Our starting design is a helical minibinder of 66 residues, set against cystatin A2 from Dictyostelia.

The target reads: MALGGVSQEIKQADNEIREIVNKVKSEIAEKLGKTAEVEPISYKTQTVAGTNYFVKVKVADSFAHLRIYKDLSQAVSLHSVQDGKTSEDNIEYF

The binder begins as: QSIEELVEGRTAEELLNLIIGMIQQLIFIRRVARETGSESARREFERQKEDLAIVIRYYREALARQ

The binder's second helix lies across the target, with L18 and M22 against target V48, Q25 hydrogen bonding to target N52 and R67, and F28 over target R67 and H79. Its third helix meets target Y69, and its N-terminus holds target L72. All the structures and binding effects here are computed predictions, not measurements.

The first trial changes the binder's I to M at position 3, L to V at 18, Q to F at 25 and D to W at 51. I3 rests on target L72, L18 on target L3 and V48, and D51 grazes target A49, while Q25 makes the bonds we just met. The predicted interaction suffers badly. The pose shifts, and although F25 and W51 find surfaces to lean on, M3 and V18 make only glancing contact. Phenylalanine cannot replace glutamine's hydrogen bonds, which may contribute.

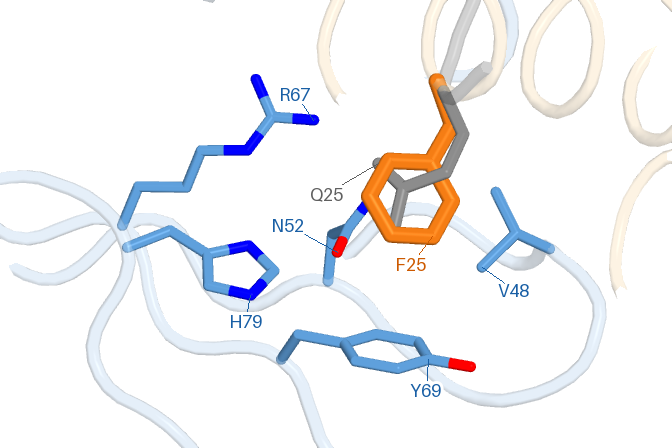
Q to F at position 25, old side chain gray and new orange, with target V48, N52, R67, Y69 and H79 in blue. The close-ups each come from a single predicted structure, whose polar contacts are dashed; some don't hold up in repeat predictions, and the text doesn't count them.

Next come F to L at position 28, R to I at 31 and E to K at 44. F28 covers target R67 and H79, R31 has no stable partner, and E44 touches target Y69 and bonds to H79. Together they likely disfavor complex formation strongly. No reliable pose emerges, so we can only suspect that reversing the charge beside target H79 hurts.

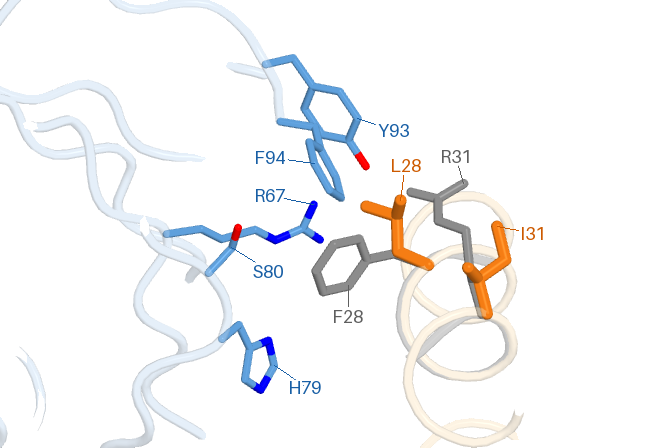
F to L at position 28 and R to I at 31, overlaid on the earlier pose near target R67 and H79.

Now take Q to L at position 1, G to L at 21 and Q to D at 25. Q1 bonds to target L72 backbone to backbone, G21 skims target G4, Q46 and V48, and Q25 bonds to target N52 and R67. This set is worth a look because it severely impairs predicted binding. The binder cannot be placed with confidence; perhaps leucine finds no room where glycine sat.

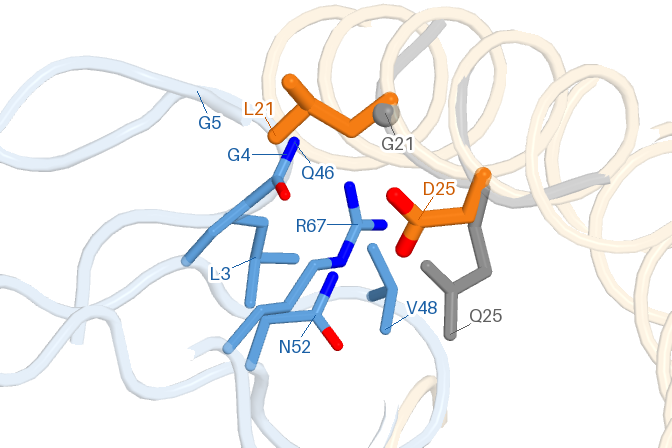
Q to D at position 25 and G to L at 21, overlaid on the earlier pose near target G4, V48, N52 and R67.

The following trial makes Q to N at position 25, F to D at 28, E to Q at 44 and Q to N at 48. The first two face target R67, and the other two lean on target Y69. Engineered into the starting design, these mutations tighten predicted binding. N25 keeps the bonds to target N52 and R67, while D28 forms a salt bridge with R67 and a hydrogen bond to target Y93. Q44 bonds to target S77 and H79, and N48 to target Y69. The richer polar network probably explains the gain, though no single mutation can claim it. This becomes the working design.

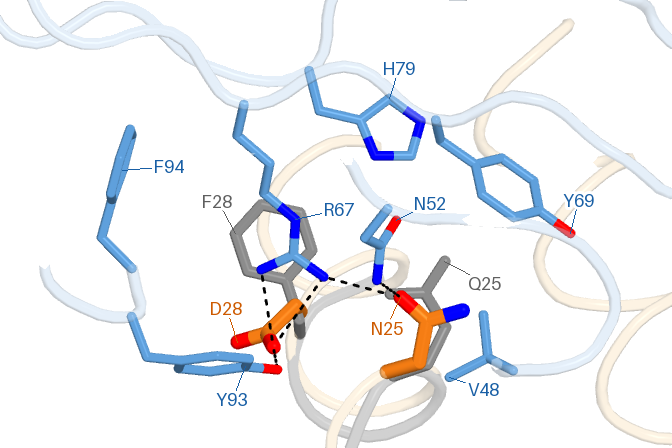
Q to N at position 25 and F to D at 28, with target N52, R67 and Y93.

From there we try I to W at position 3, Q to M at 24, D to Q at 28 and Q to K at 44. I3 sits against target A49 and L72, Q24 now against target Y93, and D28 and Q44 make their new bonds. The variant loses a great deal of predicted affinity. It has no dependable pose, and removing the charge that pairs with target R67 is one plausible cause.

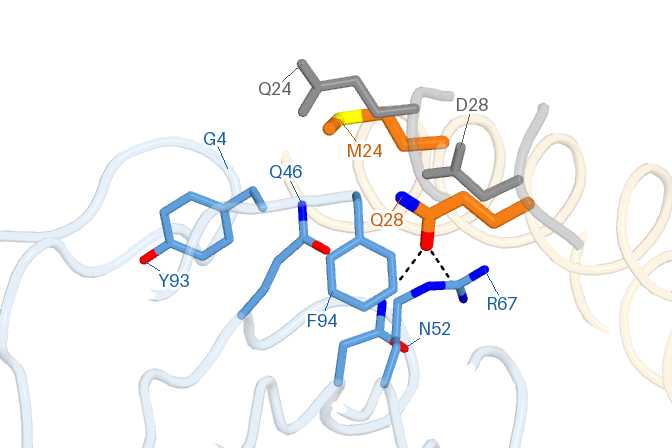
D to Q at position 28 and Q to M at 24, with target R67 and Y93.

Consider E to K at position 14, D to N at 28, I to V at 29 and Q to D at 44. E14 brushes target L3 and I29 target H79; D28 pairs with target R67, and Q44 with target S77 and H79. The modelled interaction suffers heavily, and the pose is uncertain. Asparagine cannot make a salt bridge, and aspartate may be too short to stand in for Q44.

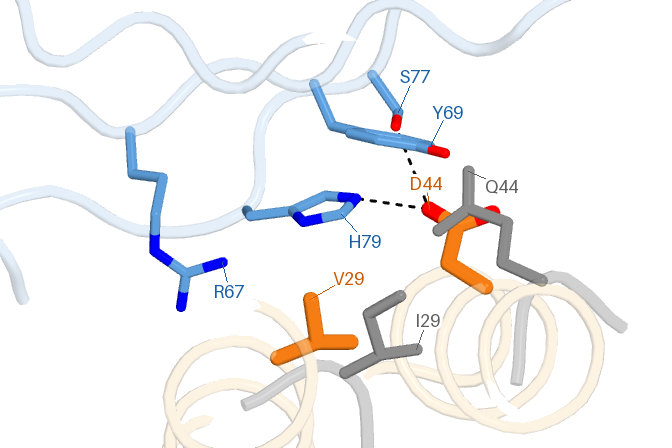
Q to D at position 44 and I to V at 29, with target Y69, S77 and H79.

On the third helix we have S to K at position 40, A to I at 41 and R to A at 42, none of which holds a steady target contact. These mutations likely favor complex formation. I41 now rests against target H79, K40 just reaches target V76 and S77, and A42 stays clear. Extra nonpolar cover for the histidine is a reasonable explanation, and all three join the working design.

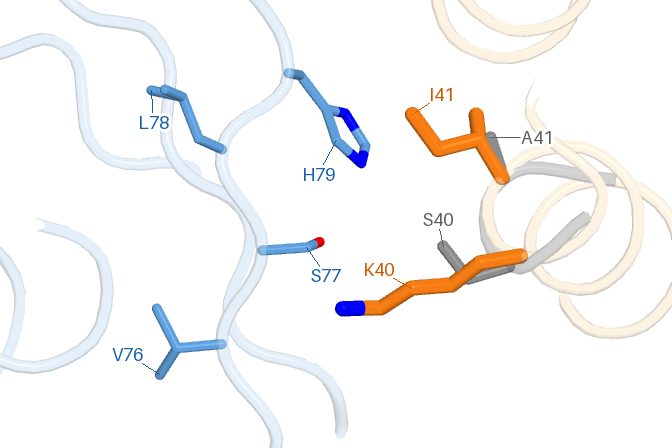
S to K at position 40 and A to I at 41, with target V76, S77 and H79.

Then come L to R at position 16, I to V at 19 and D to Q at 51. Only D51 touches the target, at A49. These are worth a look because they hardly move predicted binding. Q51 keeps that contact, R16 and V19 stay off the interface, and binder R47 gains a salt bridge to target D71 without evident benefit. The working design stands.

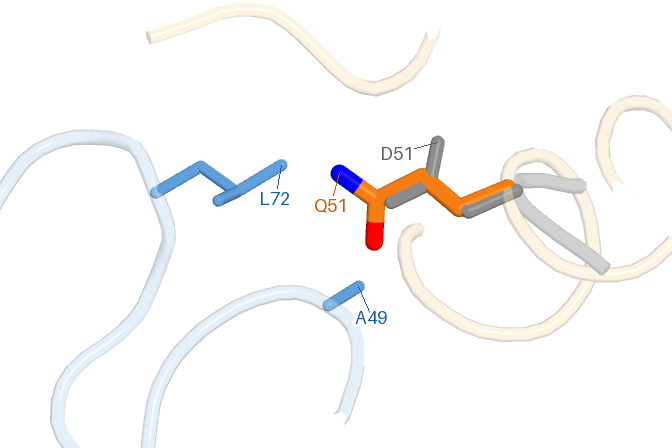
D to Q at position 51, with target A49 and L72.

We turn to Q to M at position 1, E to N at 14 and L to Q at 18. Q1 holds target L72, E14 grazes target L3, and L18 lies on target L3 and V48. Built into the working design, the mutations loosen predicted binding sharply. Q18 bonds to the backbone of target V48, but contact with target L3 falls away, and M1 only brushes target L72. A polar side chain probably suits this greasy patch poorly.

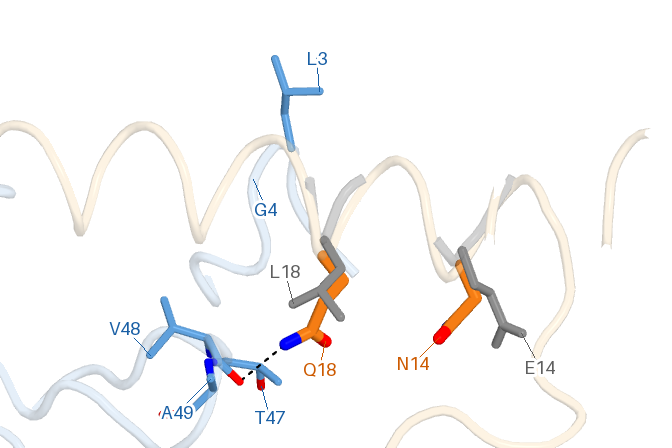
L to Q at position 18 and E to N at 14, with target L3 and V48.

Another trial makes S to V at position 2, L to Y at 6 and R to Y at 10. S2 skims target L72, L6 lightly meets target M1, L3, T47 and V48, and R10 leans on target L3. The variant loses much of its computed affinity. V2 and Y6 reach target L72, and Y6 bonds to the backbone of target V48, but Y10 touches nothing steadily and binder Q1 lets go. The new contacts seem to displace better ones.

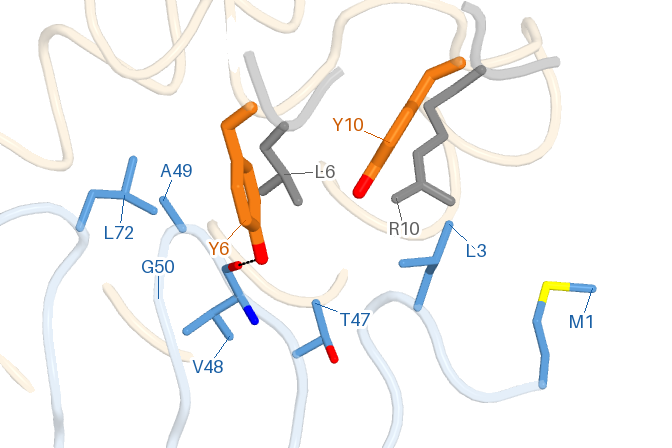
L to Y at position 6 and R to Y at 10, with target L3, V48 and L72.

Now we combine Q to W at position 1, L to R at 6, L to T at 18 and Q to I at 24. Q1 holds target L72, both leucines lie by target L3 and V48, and Q24 meets target Y93. The predicted interaction suffers greatly. W1 lacks the backbone bond, T18 scarcely reaches target V48, and I24 leaves the interface. R6 bonds to the backbone of target A49, apparently too little compensation.

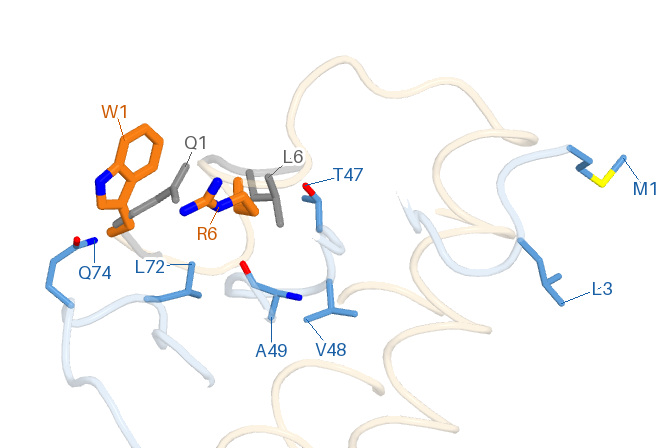
L to R at position 6 and Q to W at 1, with target L3, A49 and L72.

Next are I to V at position 19, G to A at 21 and Q to A at 44. I19 is off the interface, G21 skims target G4, Q46 and V48, and Q44 bonds to target S77 and H79. The combination likely disfavors complex formation strongly. A44 loses its partners, A21 presses on target G4, and binder M22 leaves target V48. Since V19 was tolerated earlier, suspicion falls on the alanines.

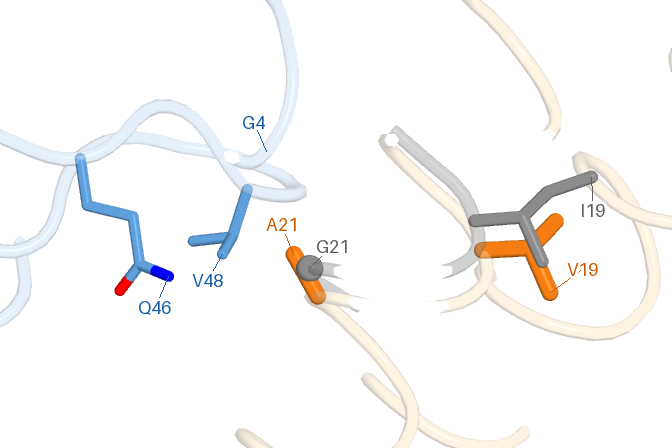
G to A at position 21 and I to V at 19, with target G4, Q46 and V48.

Take I to V at position 3, M to I at 22 and I to L at 41, where the old residues touch target A49 and L72, V48, and H79 respectively. These are worth a look because they greatly impair predicted binding. I22 meets target V48 and A49, but V3 hardly reaches target L72 and L41 slips off target H79. Binder N25 also loses its bond to target R67, and Q44 its bond to H79. Shape seems to matter as well as greasiness.

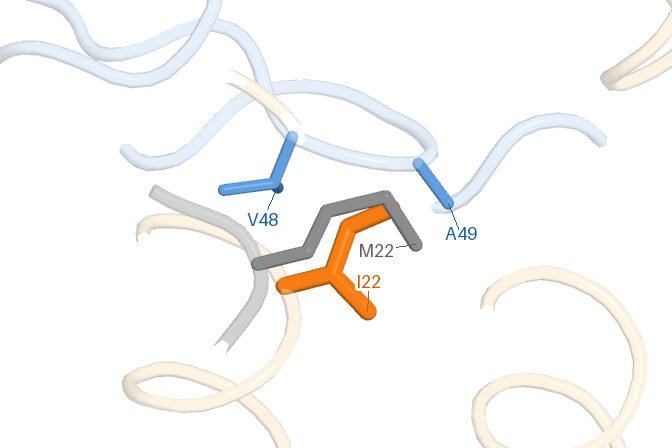
M to I at position 22, with target V48 and A49.

Here we make I to V at position 3, L to N at 18, N to Q at 25 and Q to Y at 44. I3 and L18 cover target A49, L72, L3 and V48, while N25 and Q44 bond to target N52, R67, S77 and H79. In the working design, these mutations loosen predicted binding drastically, leaving no trustworthy pose. Glutamine made the same bonds at 25 originally, so the other three look likelier causes.

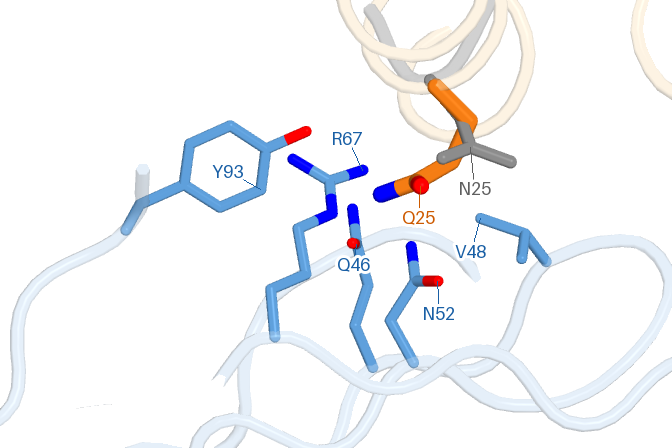
N to Q at position 25, overlaid on the earlier pose near target V48, N52 and R67.

Then we try L to K at position 6, Q to R at 44 and N to M at 48. L6 lies loosely by target L3 and V48, Q44 bonds to target S77 and H79, and N48 to target Y69. The variant loses predicted affinity by a wide margin and has no settled pose. Methionine lacks the amide that bonded to the tyrosine, which may be part of it.

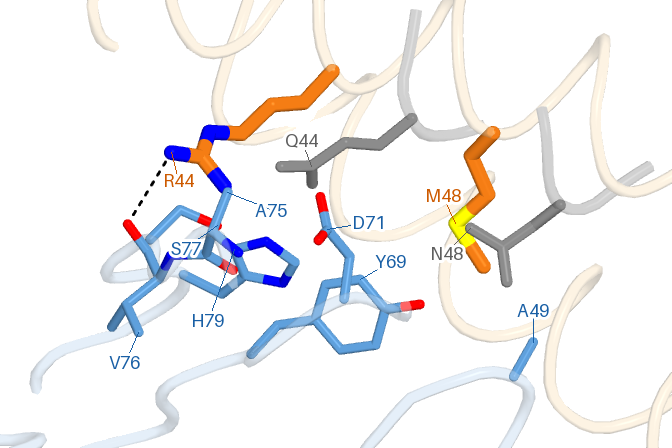
Q to R at position 44 and N to M at 48, with target Y69, S77 and H79.

Consider Q to A at position 24, K to R at 40 and Q to A at 44. Q24 meets target Y93, K40 brushes target V76 and S77, and Q44 bonds to target S77 and H79. The computed interaction suffers. R40 bonds to the backbone of target V76, but both alanines make only faint contact and binder D28 loses its bond to target Y93. The losses apparently outweigh the gains.

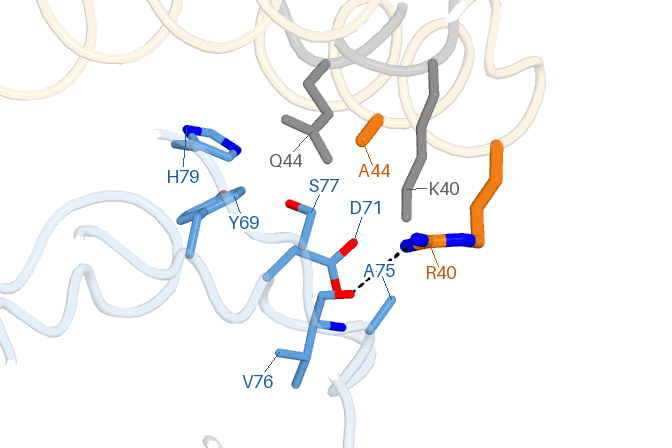
Q to A at position 44 and K to R at 40, with target V76, S77 and H79.

Now come L to I at position 6, Q to R at 24, I to V at 29 and R to N at 31. L6 grazes the target around L3 and V48, Q24 meets target Y93, I29 brushes target H79, and R31 sits near the like charge of target R67. These likely disfavor complex formation strongly. I6 reaches target L72 and V29 target Y69 and H79, but binder Q1, D28 and Q44 each lose hydrogen bonding they had. N31 removes a positive charge near target R67 while R24 brings one in, which may unsettle that site.

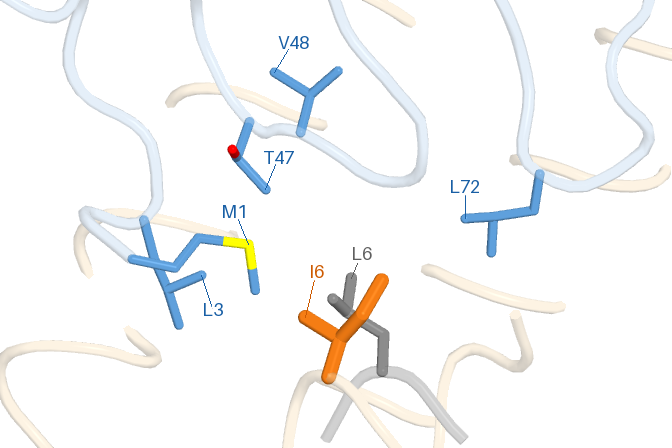
L to I at position 6, with target L3, V48 and L72.

The best design overall is therefore the one from the seventh trial, with N25, D28, K40, I41, A42, Q44 and N48. It has a confidently modelled interface and is predicted to bind far better than the start.

Its sequence is: QSIEELVEGRTAEELLNLIIGMIQNLIDIRRVARETGSEKIARQFERNKEDLAIVIRYYREALARQ

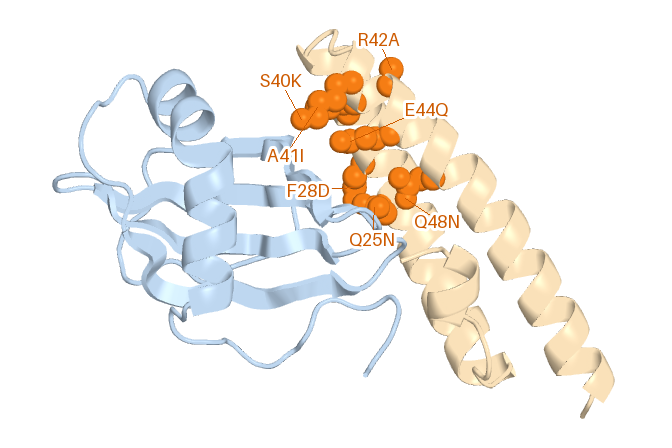
The final complex, target pale blue and binder pale orange, with side chains that differ from the start as orange spheres.

So what does this target want? Every trial changed several residues, so these are inferences. On the target's strands, the predictions favor fitted polar groups: a short amide at binder position 25 for N52 and R67, aspartate at 28 for R67 and Y93, glutamine at 44 for S77 and H79, and asparagine at 48 for Y69. Isoleucine at 41 adds nonpolar cover for target H79.

Against the target's loops, they favor the binder's nonpolar I3, L18 and M22 around target L3, V48, A49 and L72, with binder Q1 keeping its backbone bond and glycine leaving room at 21. Binder positions 16, 19 and 51 allow some variation. They argue against smaller or polar residues at 18, losing the negative charge at 28, trading glutamine at 44 for something charged, bulky or tiny, and adding contacts at the expense of existing hydrogen bonds.